Editing an antibody against an MBL fold hydrolase, one candidate at a time

The target is an MBL fold hydrolase from an unclassified Ascovirus.
Target sequence: MTTPIVNNDKYPMREISIDYGVDGNFTIYNLDPNNKVLKFVGVFKGARAEEMVKYNVRQVSSGVYMIWWYECRTSNIVHHVENFNTNTVYSTIFDRVNSIMYATKGNITNKILL
The starting binder is an antibody Fv with a heavy chain (HC) and a light chain (LC), each numbered sequentially from its first residue: VH: EVQLVESGPGLVKPSETLSLTCTVSRFSINNDYWTWIRQPPGKGLEWIGGIYVGLGTFYSSWAKSRVTISVDTSKNQFSLKLSSVTAADTAVYYCARRGLGIYGSPSGIDLWGQGTLVTVSS VL: DIQMTQSPSSLSASVGDRVTITCQSIKSDRHLRVGWYQQKPGKAPKLLIYEASKLQSGVPSRFSGSGSGTDFTLTISSLQPEDFATYYCAGDNLATEQLTFGQGTKVEIK

Predicted structure:
Amino acid sequence: MTTPIVNNDKYPMREISIDYGVDGNFTIYNLDPNNKVLKFVGVFKGARAEEMVKYNVRQVSSGVYMIWWYECRTSNIVHHVENFNTNTVYSTIFDRVNSIMYATKGNITNKILL
Amino acid sequence: EVQLVESGPGLVKPSETLSLTCTVSRFSINNDYWTWIRQPPGKGLEWIGGIYVGLGTFYSSWAKSRVTISVDTSKNQFSLKLSSVTAADTAVYYCARRGLGIYGSPSGIDLWGQGTLVTVSS
Amino acid sequence: DIQMTQSPSSLSASVGDRVTITCQSIKSDRHLRVGWYQQKPGKAPKLLIYEASKLQSGVPSRFSGSGSGTDFTLTISSLQPEDFATYYCAGDNLATEQLTFGQGTKVEIK
Repeated sequence: MTTPIVNNDKYPMREISIDYGVDGNFTIYNLDPNNKVLKFVGVFKGARAEEMVKYNVRQVSSGVYMIWWYECRTSNIVHHVENFNTNTVYSTIFDRVNSIMYATKGNITNKILL
Repeated sequence: EVQLVESGPGLVKPSETLSLTCTVSRFSINNDYWTWIRQPPGKGLEWIGGIYVGLGTFYSSWAKSRVTISVDTSKNQFSLKLSSVTAADTAVYYCARRGLGIYGSPSGIDLWGQGTLVTVSS
Repeated sequence: DIQMTQSPSSLSASVGDRVTITCQSIKSDRHLRVGWYQQKPGKAPKLLIYEASKLQSGVPSRFSGSGSGTDFTLTISSLQPEDFATYYCAGDNLATEQLTFGQGTKVEIK
């Protein structure tokens, strides 16, 4: 029997923008920090994407956060490791419809504290 | 075709609660953003608030203290309650969908109910 | 909250005229998306333009939108009899989920 990982950490940003280069760019809005609701708006591989999701967050070290969510409209599972010390993001996206996993690196180009 | 139909009492007494239900047909309310908008007679449109089903509710600043928006997924309905009404709350009330602009869908209010007049009077 | 100011409040025009309606937000806001809506008496509003300039499916090409920053414009290139209506802009703030309509512009037959 395994103990589930329960995360009560607080995501530190009200808003971040991430540049993935040729793969696209996104802005993430922390709409409800208490209930852990975010919205992202951007472009990934040429396609516009916008969705509101319930997120999970865990601080893994000073200035470094894991944040992840499920996207009901696309069935994607998205996991970020966000390092606010280096302004870098490592993202994995599991596209469940097509059974394809993407991994990419982005740079944080804007961040606004709560 | 997708239809949104408002239902509820057309007459509400002052100080009571205005209660409306929007029934959505031929389209699931799940994973979508649904909203209420009102229009006092002879006046402009006023956004009340909305609900993204399963995620959260959002209200205009004037509505936060008096309005509750809720959903019943088993009936494919979402609802508006506006407490402590006065004559100023007399309006046509619309339910609508607030599109998010995904996969070629427009961002904006792209589906509207026909509206229902609610009069606040003794 | 967003504040959107439309101009003019009303206008009279003839069939075939070019009609221009403007909408201004009080602040420049990179999170603002603007839509345009048409409403005929006794009817629900209808989306015409979204994201400032994108034409909604089924809307005639005589309707167009433009603008950025604080200033946005709806243009009807050649007014038709069915275009006599009230027009509203709406500002949608991506960061707050707030939505605000302008006061409306009534387009009447001359």
Everything below, structures and outcomes alike, was computed by a prediction model, and none of it has been tested at the bench.

The first candidate changed A to F at position 95 of LC, in the third light-chain loop (CDR-L3). The original alanine was a small side chain resting against the target's Y29. According to the prediction, A to F at position 95 made the binder worse at holding the target, so the working design stayed as it was. The model could not settle on a position for the new phenylalanine. A likely reason is size: a large aromatic ring may not fit where a single methyl group did.

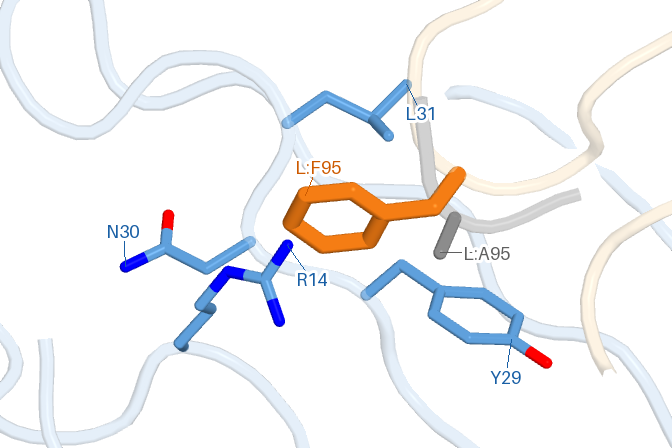
Close-up of A to F at position 95 of LC, with the old side chain in gray, the new one in orange and target residues R14, Y29, N30 and L31 in blue. Dashes in these pictures mark polar contacts in a single prediction; some don't hold up in repeat predictions, and the text doesn't count them.

The second candidate carried two HC edits: Y to M at position 52, in CDR-H2, and G to Q at position 101, in CDR-H3. Y52 lay against the target's M52 and hydrogen-bonded to its R73, while G101 only grazed R48. What happened to predicted binding with this pair is that it went down, and neither edit was kept. Neither new side chain was placed with confidence. Methionine cannot replace tyrosine's ring or its hydroxyl, which may have mattered, but the two edits came together and the loss can't be pinned on either.

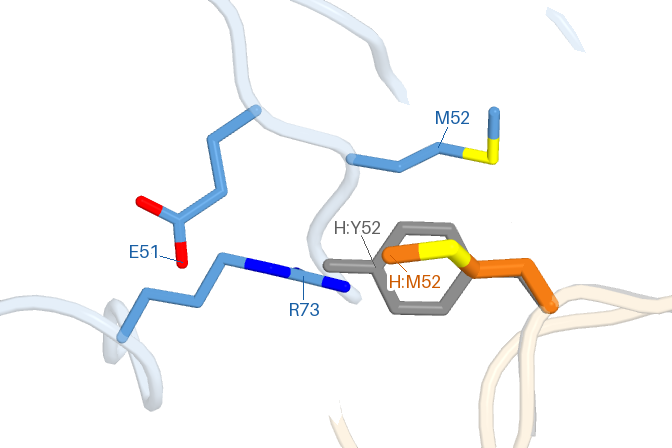
Close-up of Y to M at position 52 of HC, with target residues E51, M52 and R73.

Next came L to V at position 94 of LC, also in CDR-L3. L94 packed on the target's Y29, and its backbone hydrogen-bonded to K39. Modelled in complex with the target, the L to V variant was seemingly no different as a binder, and the working design was left unchanged. Valine kept both contacts. That fits the chemistry: it is slightly smaller than leucine but just as greasy, and a backbone bond does not rely on the side chain.

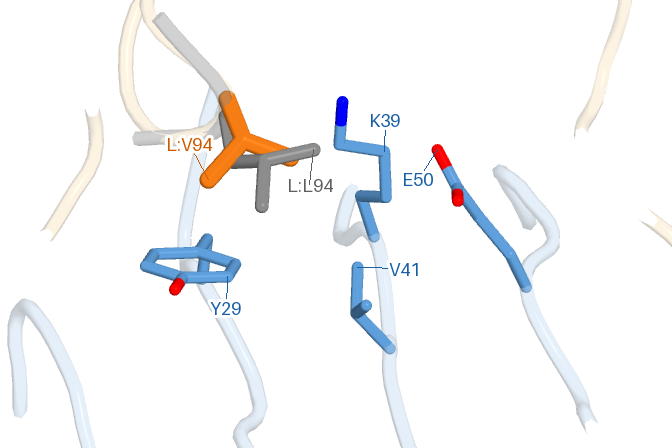
Close-up of L to V at position 94 of LC, with target residues Y29, K39, V41 and E50.

The fourth candidate changed G to M at position 56 of HC, in CDR-H2. The glycine has no side chain and made no steady contact with the target. So here's the deal with the G to M variant: it was predicted to bind the target much better, and it became the working design. M56 packed on the target's L31, D32 and V37. HC F58 and LC E97 gave up some packing on L31, and E97 also let go of M52. The gain probably came from a long, greasy side chain covering L31 and V37, where there had been nothing before.

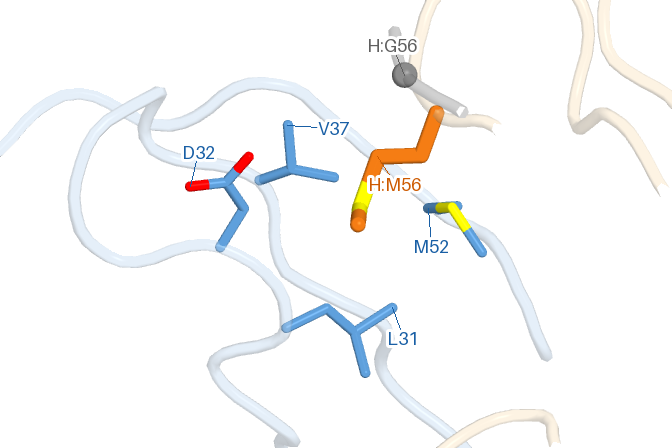
Close-up of G to M at position 56 of HC, with target residues L31, D32, V37 and M52.

With M56 in place, the next edit was L to I at position 100 of HC, in CDR-H3. L100 packed on the target's R73, and its backbone hydrogen-bonded to R48. Binding was evaluated in the model for L to I, which neither helped nor hurt, so L100 stayed. Isoleucine held the same backbone bond and the same packing, and touched E50 as well. The two side chains are equal in size and greasiness, which may be why the swap was neutral.

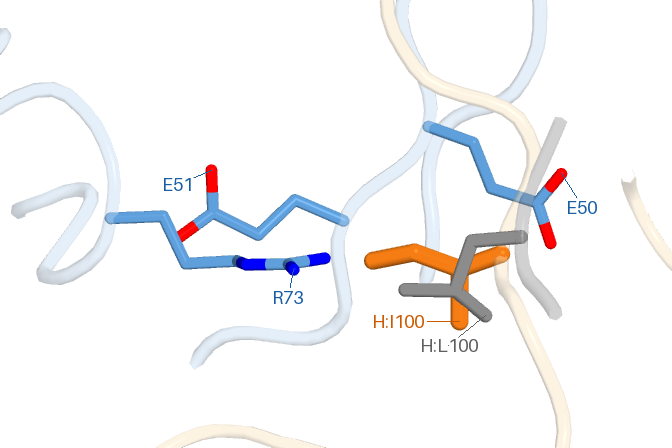
Close-up of L to I at position 100 of HC, with target residues E50, E51 and R73.

The following candidate returned to position 52 of HC, this time changing Y to I alone. In the working design, Y52 packed on the target's M52. According to the prediction, Y to I at position 52 made the binder much worse at holding the target, and the edit was dropped. I52 still packed on M52, and the changes elsewhere were mixed: the L100 backbone bond to R48 disappeared, while Y103 formed one to the same residue. These contacts don't account for so large a drop. Losing tyrosine's aromatic ring and hydroxyl is a plausible cause, but only an inference.

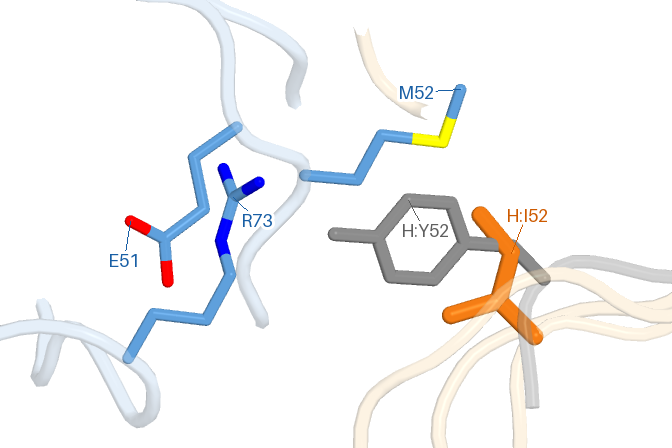
Close-up of Y to I at position 52 of HC, with target residues E51, M52 and R73.

Another pair followed, both in CDR-H3 of HC: I to L at position 102 and G to N at position 104. I102 packed on the target's A49, E50 and R73, while G104 had no steady contact. What happened to predicted binding with this pair is that it went up, and both edits were carried forward. L102 now packed on A49 and T74, and N104 still touched nothing steadily. Around them, Y103 packed on A47 and paired backbone to backbone with R48, and G101 did the same with E50. Some older backbone bonds, from N31 and L100, were lost. The loop seems to have settled differently against the target, but this candidate alone can't say which edit was responsible.

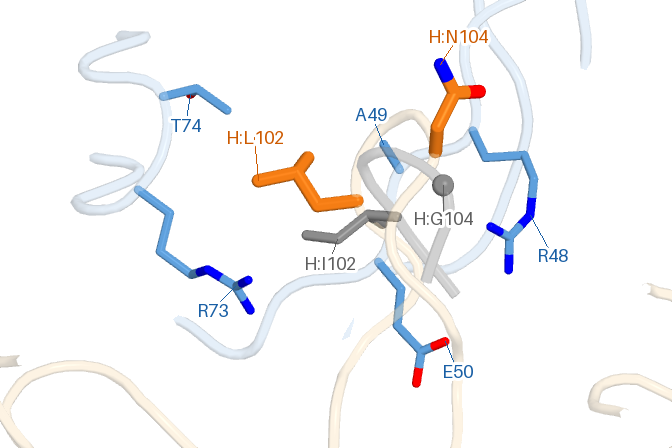
Close-up of I to L at position 102 and G to N at position 104 of HC, with target residues R48, A49, E50, R73 and T74.

The next edit was S to D at position 105 of HC, still in CDR-H3. S105 hydrogen-bonded to the target's R48 through its backbone. Modelled in complex with the target, the S to D variant was seemingly a stronger binder, and it became the working design. D105 kept the backbone bond and added a salt bridge to R73. The natural inference is charge: a negative side chain suits a spot beside a positive arginine. The LC L94 backbone bond to K39 was lost along the way.

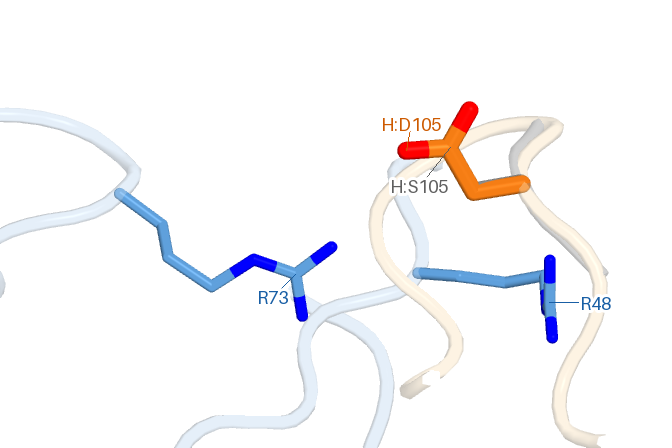
Close-up of S to D at position 105 of HC, with target residues R48 and R73.

Attention then moved to LC, with H to N at position 31 in CDR-L1 and E to L at position 97 in CDR-L3. H31 hydrogen-bonded to the target's E15 and packed on E15 and Y29. E97 formed a salt bridge with K39 and packed on K39 and L31. So here's the deal with the double variant: it was predicted to bind the target much worse, and the working design stood. N31 shifted its hydrogen bond to Y29, and L97 merely packed on K39. The lost salt bridge is one candidate explanation, though the pair alone can't separate the two edits.

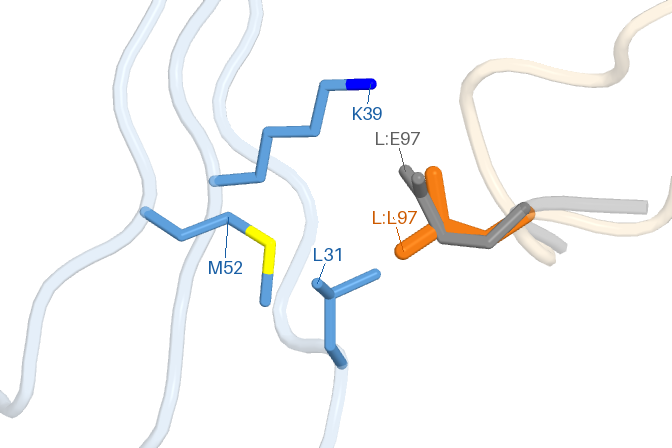
Close-up of E to L at position 97 of LC, from the candidate that also carried H to N at position 31, with target residues L31, K39 and M52.

Two HC edits were tried next: M to Y at position 56 and L to F at position 100. M56 packed on the target's L31, D32 and V37, and L100 packed on E50. Binding was evaluated in the model for the pair, which hurt it, so both were set aside. Y56 touched only D32. F100 spread over E50, E51, M52 and R73, yet the D105 salt bridge to R73 was lost. Tyrosine is more polar than methionine and may suit the greasy L31 and V37 less well, but the edits were not tested apart.

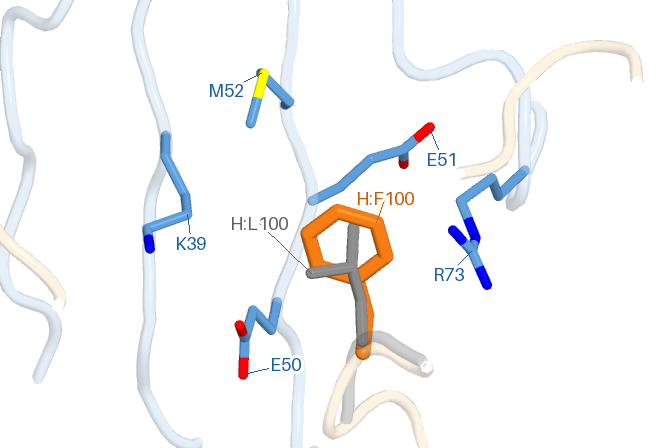
Close-up of L to F at position 100 of HC, from the candidate that also carried M to Y at position 56, with target residues K39, E50, E51, M52 and R73.

H to N at position 31 of LC was then tried alone, starting from the same H31 contacts with the target's E15 and Y29. According to the prediction, H to N at position 31 made the binder no better or worse at holding the target, and H31 was retained. N31 hydrogen-bonded to Y29 and packed on it, giving up E15. One polar contact seems to have stood in for another.

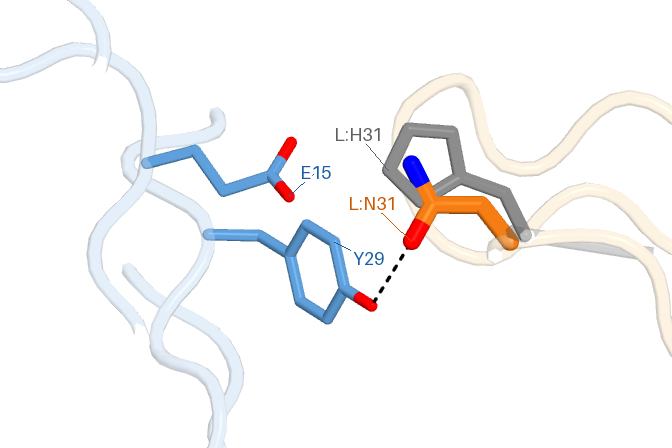
Close-up of H to N at position 31 of LC, with target residues E15 and Y29.

A further candidate put D at that same LC position 31, together with G to A at position 99 of HC, a CDR-H3 residue with no steady contact. What happened to predicted binding with this pair is that it stayed put, and neither edit was adopted. A99 still touched nothing steadily. D31 bonded to and packed on Y29, but sat near E15, another negative charge. Any cost of that repulsion may have been offset by the new bond or by small packing gains elsewhere.

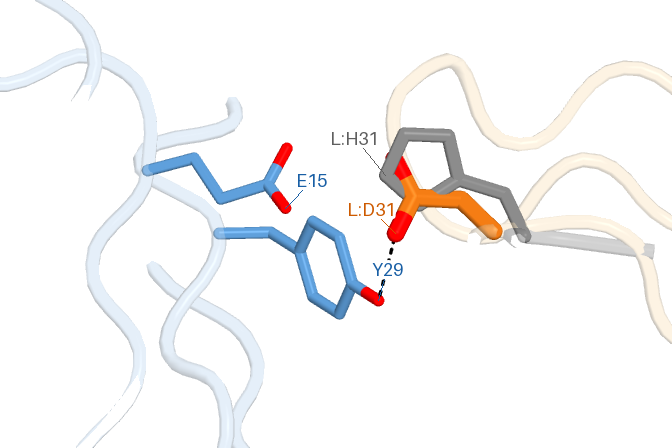
Close-up of H to D at position 31 of LC, from the candidate that also carried G to A at position 99 of HC, with target residues E15 and Y29.

Then came Y to F at position 103 of HC, in CDR-H3. Y103 packed on the target's A47 and hydrogen-bonded to R48 through its backbone. Modelled in complex with the target, the Y to F variant was seemingly a weaker binder, and Y103 was kept. F103 lost those contacts and packed on T74 instead, and the D105 backbone bond to R48 went too. The edit removes only a hydroxyl, and the contacts don't show why that should move the loop.

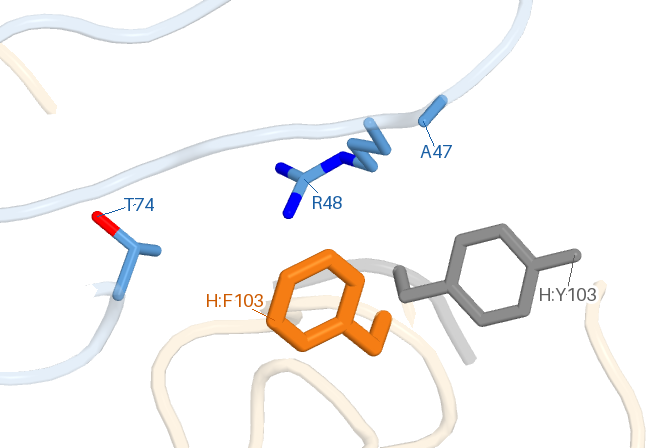
Close-up of Y to F at position 103 of HC, with target residues A47, R48 and T74.

The next candidate put I back at position 102 of HC in place of L, leaving N104 and D105 untouched. L102 packed on the target's A49, R73 and T74. So here's the deal with the L to I variant: it was predicted to bind the target much worse, and L102 stayed. I102 reached only R73, and backbone bonds from G101 to E50 and from Y103 to R48 were lost. Both residues are equally greasy, so the difference probably lies in their shape. This also suggests that leucine mattered in the earlier pair, while N104's share remains unknown.

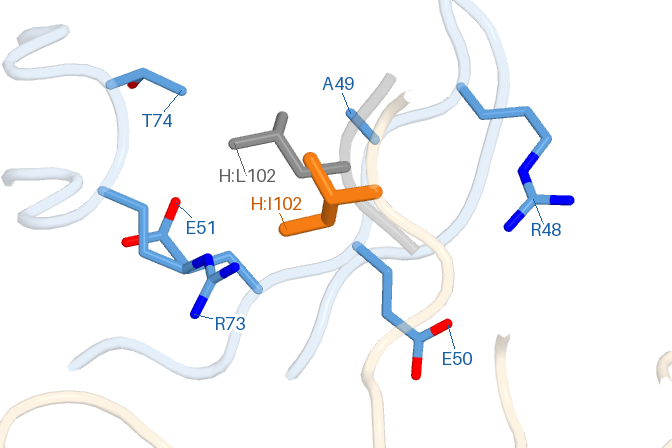
Close-up of L to I at position 102 of HC, with target residues R48, A49, E50, E51, R73 and T74.

After that, E to L at position 97 of LC was tested by itself. E97 still held its salt bridge with the target's K39 and packed on K39 and L31. Binding was evaluated in the model for E to L, which hurt it badly, and the working design kept E97. L97 packed on K39 and M52, but a greasy side chain cannot pair with a lysine's charge. Since H to N at position 31 was neutral alone, E97 looks like the main source of the earlier double variant's loss.

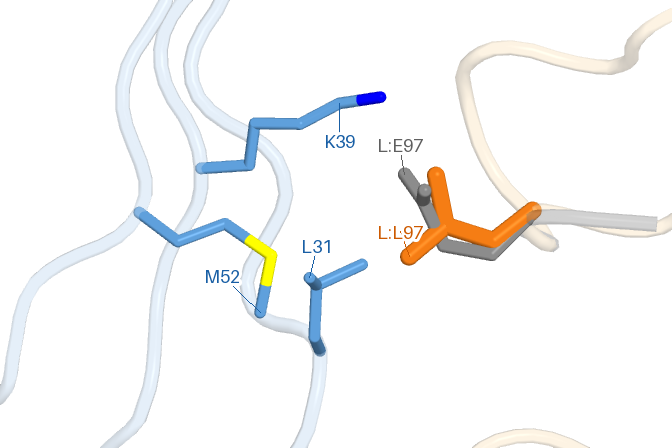
Close-up of E to L at position 97 of LC, with target residues L31, K39 and M52.

The best design overall is therefore the one that reached S to D at position 105. It differs from the start by four HC edits, G56M, I102L, G104N and S105D, and is predicted to bind far better than the starting antibody.
Final design: VH: EVQLVESGPGLVKPSETLSLTCTVSRFSINNDYWTWIRQPPGKGLEWIGGIYVGLMTFYSSWAKSRVTISVDTSKNQFSLKLSSVTAADTAVYYCARRGLGLYNDPSGIDLWGQGTLVTVSS VL: DIQMTQSPSSLSASVGDRVTITCQSIKSDRHLRVGWYQQKPGKAPKLLIYEASKLQSGVPSRFSGSGSGTDFTLTISSLQPEDFATYYCAGDNLATEQLTFGQGTKVEIK

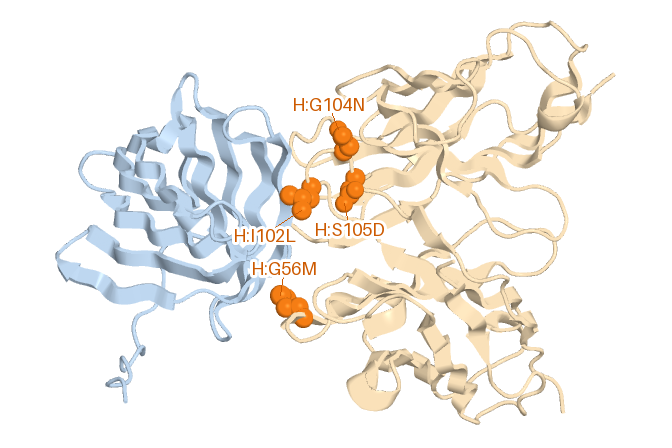
The whole final complex, with the target in pale blue, the binder in pale orange and the side chains that differ from the start as orange spheres.

What does this target want from a binder? The predictions favor a long, greasy side chain at HC 56, over L31 and V37; methionine did well there, and tyrosine fared worse in a pair. They favor tyrosine at HC 52, against M52, and at HC 103, beside A47 and R48. At HC 102 they favor leucine over its near twin isoleucine. Charge should be matched: a negative residue at HC 105 for R73, and the glutamate at LC 97 for K39, which should not be traded for a greasy residue. LC 95 is best kept small. Some positions are more forgiving: LC 94 accepted valine, HC 100 accepted isoleucine, and LC 31 accepted asparagine and, alongside another edit, aspartate. The value of asparagine at HC 104 is still open, since it was never tested alone.